# Mutational analysis of a minibinder for an archaeal KRR1 KH domain protein

The target was the KRR1 small subunit processome component second KH domain-containing protein from Archaea.

Target sequence: MTEIVRIPHERISALRGDGDATLQMLERKLKCSMDVSDEGDVELEGEPVDEFFGKSVIRAIGRGFEPHIALKLLKDDYGFHLIDLRDYASKPDAMTRIKGRVIGEKGKARQIVEQEGECNLAIWGHTVGVIGRLETLDIATTAVFKLIEGQPHPAVFMYLEKNRRRREQDEKGMGMWVQKKPLKEPKKAKE

Starting binder sequence: DDREAVELLAELYELYERLERSGSPEDRELAPRVLEAIKAMEDSPRTRFYVVRRGADLIFRAAR

Backbone model:
Amino acid sequence: MTEIVRIPHERISALRGDGDATLQMLERKLKCSMDVSDEGDVELEGEPVDEFFGKSVIRAIGRGFEPHIALKLLKDDYGFHLIDLRDYASKPDAMTRIKGRVIGEKGKARQIVEQEGECNLAIWGHTVGVIGRLETLDIATTAVFKLIEGQPHPAVFMYLEKNRRRREQDEKGMGMWVQKKPLKEPKKAKE
Amino acid sequence: DDREAVELLAELYELYERLERSGSPEDRELAPRVLEAIKAMEDSPRTRFYVVRRGADLIFRAAR
Repeated sequence: MTEIVRIPHERISALRGDGDATLQMLERKLKCSMDVSDEGDVELEGEPVDEFFGKSVIRAIGRGFEPHIALKLLKDDYGFHLIDLRDYASKPDAMTRIKGRVIGEKGKARQIVEQEGECNLAIWGHTVGVIGRLETLDIATTAVFKLIEGQPHPAVFMYLEKNRRRREQDEKGMGMWVQKKPLKEPKKAKE
Repeated sequence: DDREAVELLAELYELYERLERSGSPEDRELAPRVLEAIKAMEDSPRTRFYVVRRGADLIFRAAR
């Protein structure tokens, strides 16, 4: 029995596209058949791993990502972080202000975070979604939290620039300095 | 967010069971990897984990 992924009713048209063209493309890419109800319930049927990642793609579309961006989650080492703004704003006015800080004037703040943090953002409803490679996802997510907290835009952009420079220096230094140990992994799952 | 961690853990338990019972040898080979992730999440409840693809494999990484 497959799980059902619920998306907002307002996002069904983005999922289906014109004449279900997007839905059919998603079924091919996800290797899953999809049944979409009028209420926004999406049922995926496919191999277990395909359903698992397919649900992530559908959630991303439901939280405002365009389908071709959400499909990046099928690429190697891509992750998705969803921030619930209701944890930081209890009133509609505060929610609007927080979303405005993340977007910035004419979308400039969002654009800079995406460029310097090497990620994609979606600000939709009560959430900010972040899609990116694992090595940069935590940095990009931290930048979004700094914006939510109300840090000045220049300070957040400096944080991102410093981390981008560090990544570029580490890549160059990685070629000249061999790291013998793998990156730290989750603590042992075995007993 | 605790809600997201609880949902991911439930999805990993379901995934583990389906992989373990699969007729596909490739799926059954992945089942131990998913079990390792489940135990790591249970041992570190305040740590955020990401589950990502790498070819035919699954990678489980703690957030930094």

All structures and outcomes below were predicted computationally, and none was measured in a binding experiment.

## L58N/A63T

The starting design served as the first baseline. In the binder's second strand, L58 packed against target F53, while A63, in the tail that follows, grazed target D138. The L58N/A63T variant ranked far lower and was not retained.

The model could not place it on the target with confidence. A polar asparagine is probably a poor partner for a phenylalanine ring, although the β-branched threonine may also have contributed.

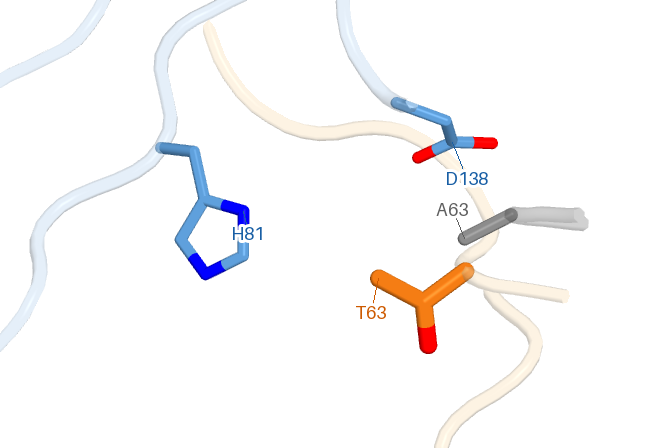
A63T near target H81 and D138, with the variant overlaid on the baseline pose; in the close-ups, old side chains are gray, new ones orange and target residues blue. The close-ups each come from a single predicted structure, whose polar contacts are dashed; some don't hold up in repeat predictions, and the text doesn't count them.

## R18K/A40V

R18, in the binder's first helix, lay against target P48, formed a salt bridge with target E51 and hydrogen-bonded to the backbone of target G46. Binder A40, in the second helix, had no consistent target contact. Predicted binding was improved by R18K/A40V, which became the baseline.

K18 kept the packing and the salt bridge without the backbone hydrogen bond, suggesting that a long, positively charged side chain suffices here. V40 stayed clear of the target, and binder E7 gained a salt bridge with target R59. The benefit could not be assigned to either mutation alone.

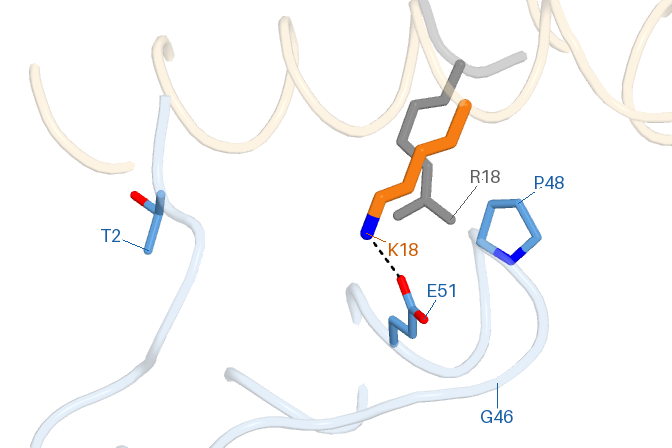
R18K, shown with target T2, G46, P48 and E51.

## D27M/R54S

Binder D27, in the second helix, sat near the like charge of target E47. R54, at the end of the binder's first strand, formed a salt bridge with target D77. D27M/R54S produced a large predicted loss, and the baseline was kept.

M27 only brushed target E47 and V49, and S54 only brushed target D76. The bridge to D77 disappeared, as did the one between binder E7 and target R59. Losing the positive charge beside the target's acidic loop plausibly outweighed any relief of repulsion at binder position 27.

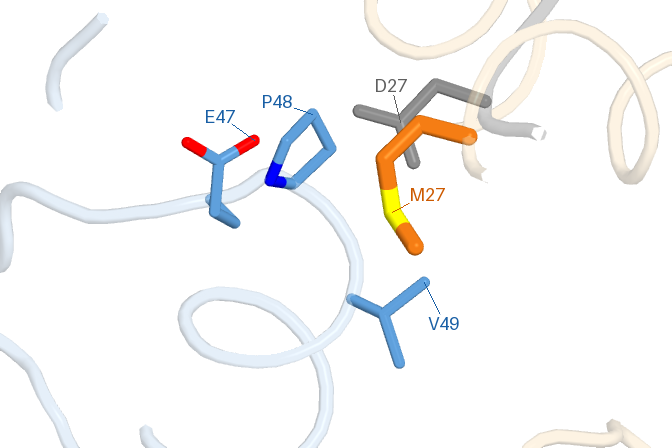
D27M beside target E47, P48 and V49.

## L19M/R54K

This variant changed L19, which packed on target P48 from the binder's first helix, together with binder R54, the partner of target D77. L19M/R54K ranked far below the baseline and was discarded.

K54 preserved the salt bridge, whereas M19 made only glancing contact with target P48 and V49. The contacts therefore pointed to the methionine, whose flexible chain may cover the proline less well than leucine does.

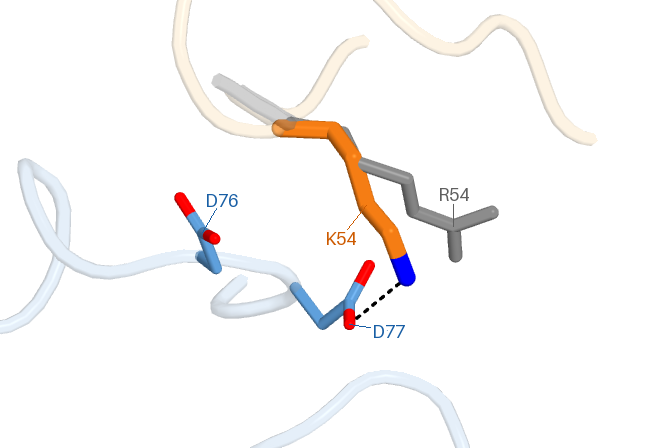
R54K, shown with target D76 and D77.

## R54K/R61V

R54K, at the salt bridge to target D77, was next combined with R61V. R61, in the binder's second strand, had rested against target L134. Predicted binding was essentially unchanged, so the baseline stood.

K54 again bridged to target D77 and also packed on target D76, while V61 contacted target L134 and V178. The binder's second helix picked up contacts with target M176 and W177, but binder R48 and Y50 lost their hydrogen bonds to target H81. Lysine thus appeared tolerable at position 54. This strengthened the case against L19M in the preceding variant, although compensation by R61V could not be excluded.

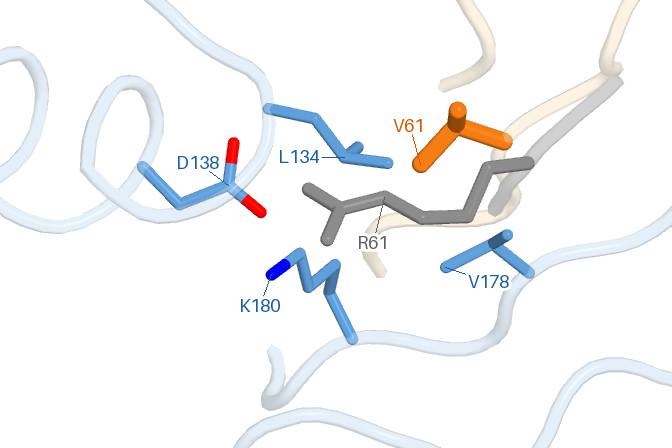
R61V among target L134, D138, V178 and K180.

## E14Y/R61Y

In the baseline, E14 of the binder's first helix formed a salt bridge with target K55, and binder R61 packed on target L134. E14Y/R61Y ranked about level with the baseline and did not replace it.

The binder shifted on the target. Y14 packed against and hydrogen-bonded to target E3, Y61 maintained contact with target L134, and binder A63 settled against target D138. These contacts may have offset the loss of the E14 bridge, the bridge from binder E11 to target R59, and the hydrogen bonds to target H81. Arginine, valine and tyrosine had now all packed on L134, suggesting that binder position 61 needs nonpolar surface more than charge.

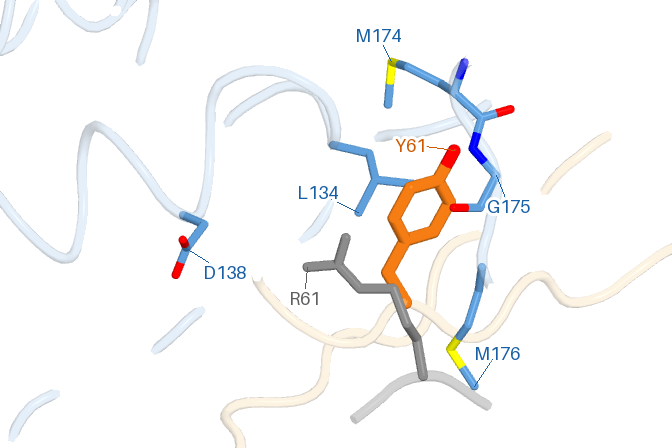
R61Y, shown with target L134, D138, M174, G175 and M176.

## L30Y/A63G

Both binder residues were peripheral: L30, in the second helix, lightly touched target V49, and A63 lightly touched target D138. L30Y/A63G was computed to be strongly unfavorable and was dropped.

The pose moved, leaving Y30 just within reach of target P186 and G63 still marginal to target D138. Binder Y50 no longer packed on target H81, although new contacts formed, including one between binder L58 and target V49. These changes did not readily explain so large a loss. A bulky tyrosine or a flexible glycine may have disturbed the binder's own structure.

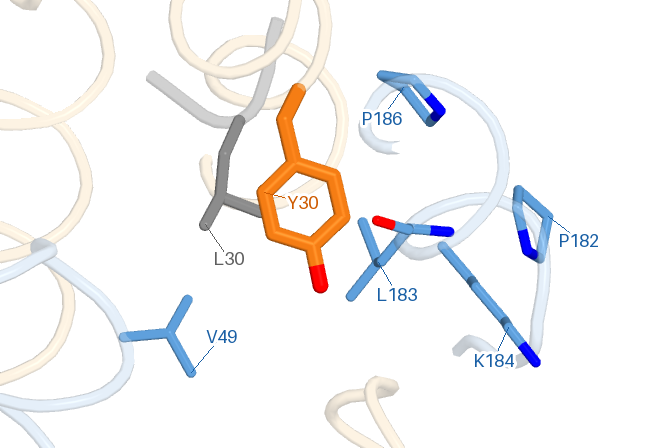
L30Y, shown with target V49, P182, L183, K184 and P186.

## A37I/D43R

A37 and D43 both lay in the binder's second helix, without persistent contact with the target. The A37I/D43R variant ranked higher and was adopted as the baseline.

Neither new side chain engaged the target consistently, so the contacts offered no explanation. Isoleucine might improve packing within the binder, and replacing an acid with a base might suit a target surface that carries several carboxylates.

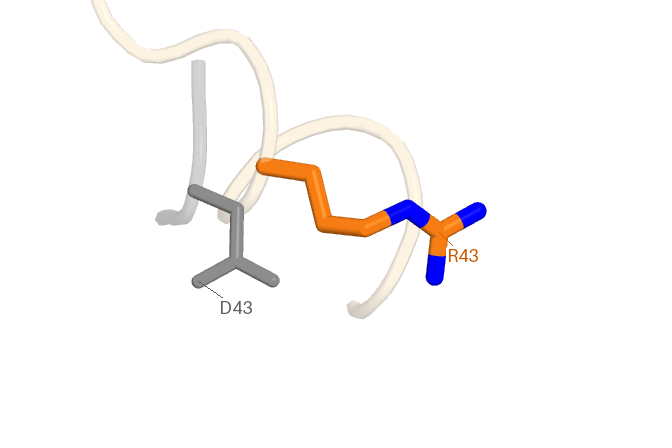
D43R, with no target residue near enough to be drawn.

## R48I/A63L

R48, in the loop before the binder's first strand, packed on target H81 and hydrogen-bonded to the backbone of target F80. Binder A63 lay at the margin of target D138. Predicted binding was sharply reduced by R48I/A63L, which was not carried forward.

No reliable pose emerged. Isoleucine cannot reproduce arginine's reach or its side-chain hydrogen bonds, which may have loosened this end of the interface. However, threonine, glycine and leucine at binder position 63 had each now appeared in a large loss, so a preference for alanine there was also plausible.

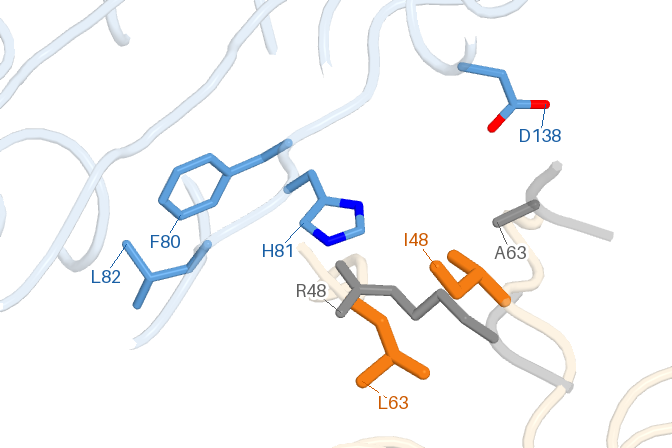
R48I/A63L overlaid on the baseline pose, with target F80, H81, L82 and D138.

## E17R/F60V

Neither E17, in the binder's first helix, nor F60, in its second strand, made lasting contact with the target. E17R/F60V gave a predicted gain and became the baseline.

Both new side chains remained outside the interface, but binder E11 acquired a salt bridge with target K55. The effect was presumably indirect. Valine favors β-strands, and E17R, like D43R, made the binder less negative, but neither explanation was tested separately.

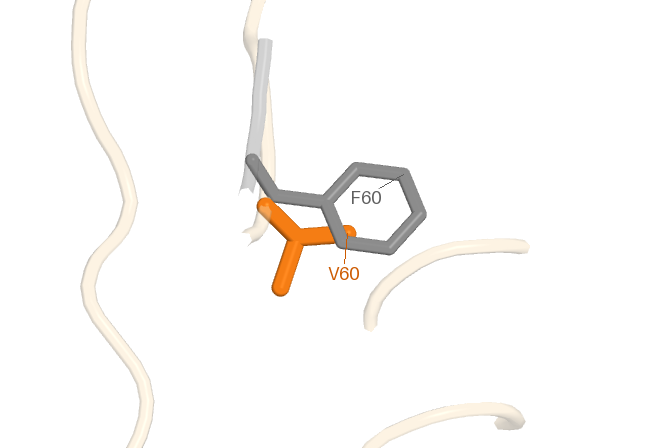
F60V, with no target residue within drawing range.

## R53W/R54N

In the binder's first strand, R53 packed on target F53, hydrogen-bonded to the backbone of target L74 and paired backbone to backbone with target D77. Binder R54 supplied the salt bridge to D77. R53W/R54N ranked lower, leaving the baseline in place.

W53 packed on target V49 and F53 but made neither hydrogen bond, and N54 scarcely reached target D76. The bridge from binder E7 to target R59 was also lost. The added aromatic surface apparently could not make up for the polar interactions around the target's loop.

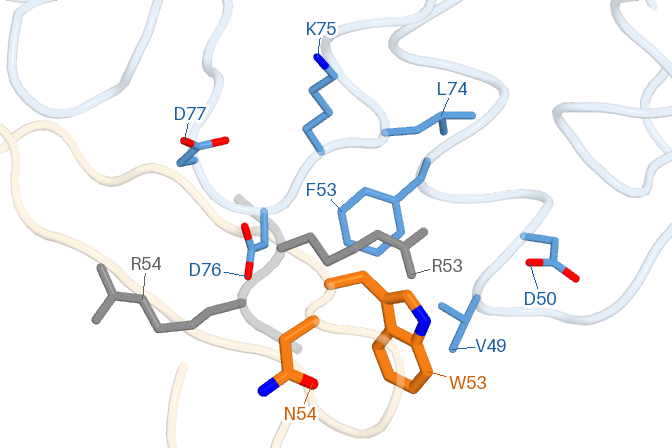
R53W/R54N, shown with target V49, D50, F53, L74, K75, D76 and D77.

## L15I/R54L

L15, in the binder's first helix, nestled against target P48, V49 and F52, while binder R54 paired with target D77. A large predicted loss followed from L15I/R54L, and the variant was set aside.

Its position on the target was too uncertain to assign contacts. Isoleucine branches closer to the backbone than leucine and may fit this nonpolar patch poorly. Leucine at position 54 also removed the charge facing the target's aspartates, as serine and asparagine had done in other lower-ranking variants.

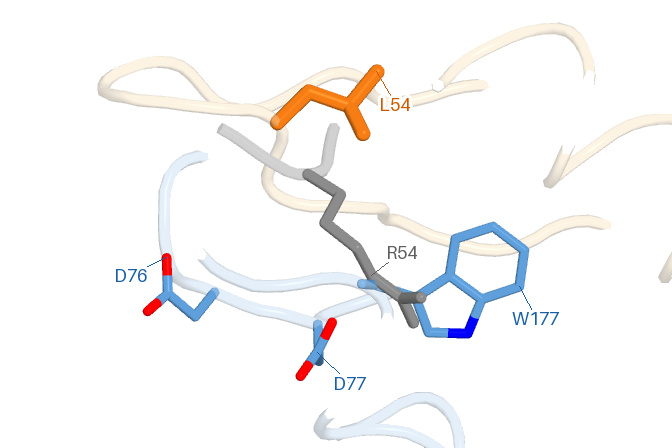
R54L near target D76, D77 and W177.

## R48L/Y50N

Binder R48 and Y50 both packed against and hydrogen-bonded to target H81. From the first strand, Y50 also reached target L134 and L137. R48L/Y50N was computed to be highly unfavorable and was not kept.

The model found no dependable binding mode. Because the hydrogen bonds to target H81 had been lost in two neutral variants, the loss of packing was the likelier cause. Asparagine is probably too small and polar to span the histidine and both leucines, although R48L may have shared responsibility.

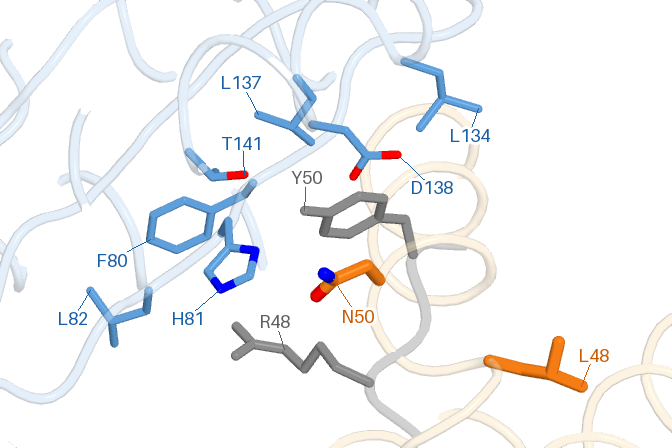
R48L/Y50N overlaid on the baseline pose, with target F80, H81, L82, L134, L137, D138 and T141.

## L8F/L12A

L8 and L12, one turn apart in the binder's first helix, both packed on target F52. With L8F/L12A, predicted binding was greatly reduced, and the baseline was retained.

F8 still contacted the target's ring, but A12 did not. Binder E11 also lost its packing on target F52, and binder E7 its bridge to target R59. A new salt bridge from binder R53 to target D50 was evidently insufficient. Enlarging one side chain while shrinking the other probably spoiled the fit of the helix around the phenylalanine.

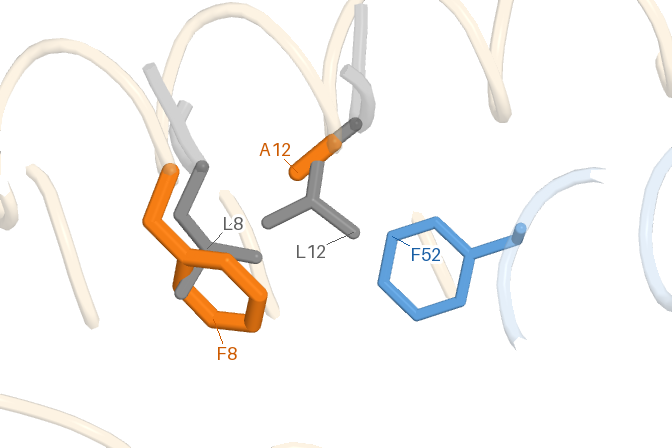
L8F/L12A, shown with target F52.

## R3Q/E4F

At the start of the binder's first helix, R3 lay near the like charge of target R86, and E4 skimmed target L82. R3Q/E4F ranked below the baseline and was not adopted.

Q3 had no regular target contact, and F4 packed on target L82. Both changes looked locally helpful, but binder E14 lost contact with target E3, and binder R53 lost its hydrogen bond to the backbone of target L74. The mutations may have slightly altered how the binder sat, though the cause remained unclear.

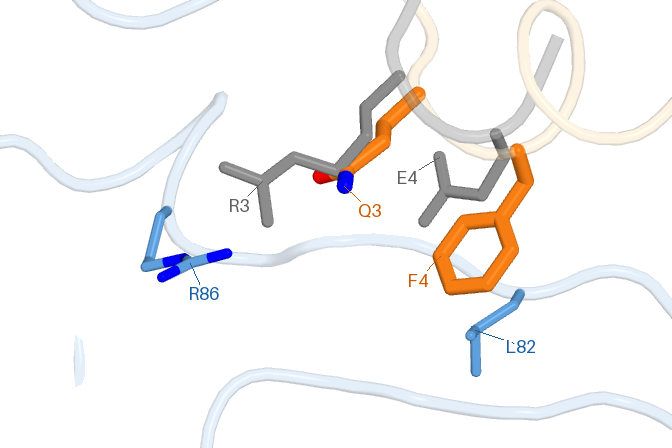
R3Q/E4F beside target L82 and R86.

## Final design

The best design combined R18K/A40V, A37I/D43R and E17R/F60V. It ranked far higher than the starting design, and its interface was predicted with confidence. Of the mutated residues, only K18 consistently touched the target, packing on target M1 and P48 and forming salt bridges with target E3 and E51.

Final binder sequence: DDREAVELLAELYELYRKLERSGSPEDRELAPRVLEIIKVMERSPRTRFYVVRRGADLIVRAAR

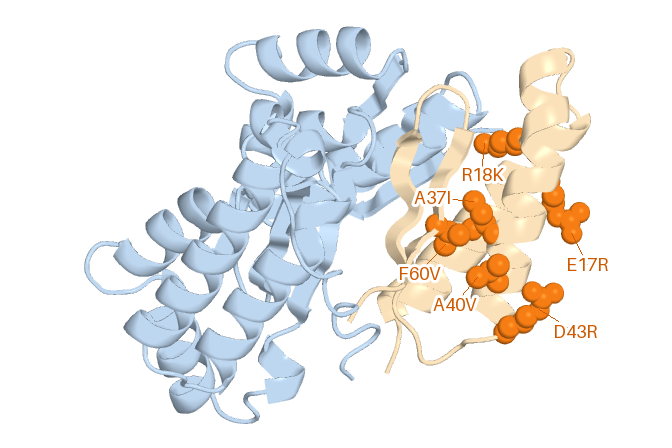
The final complex, with the target in pale blue, the binder in pale orange and side chains that differ from the starting design as orange spheres.

## Side chains favored by the target

Because mutations were made in pairs, preferences at single positions remain inferences. The predictions favor nonpolar coverage of the target helix bearing P48, V49, F52 and F53, provided by binder leucines 8, 12, 15, 19 and 58 together with V51. Around this patch, they favor acids at binder positions 7 and 11, facing target R59 and K55, and a base at position 18, facing target E51.

Along the binder's first strand and the loop before it, the predictions favor R48 against target H81 and an aromatic Y50 spanning target H81, L134 and L137. They also favor R53, with its hydrogen bonds to the target backbone, and arginine or lysine at position 54 for target D77. Binder positions 14 and 61 appear more permissive.

The changes to avoid are reshaping the contacting leucines, even conservatively, removing the positive charge at position 54, and replacing R48 or Y50 with shorter side chains. Replacing L30 or A63 also warrants caution. The predicted gains came from variants that preserved the central contacts and mostly changed residues outside the interface.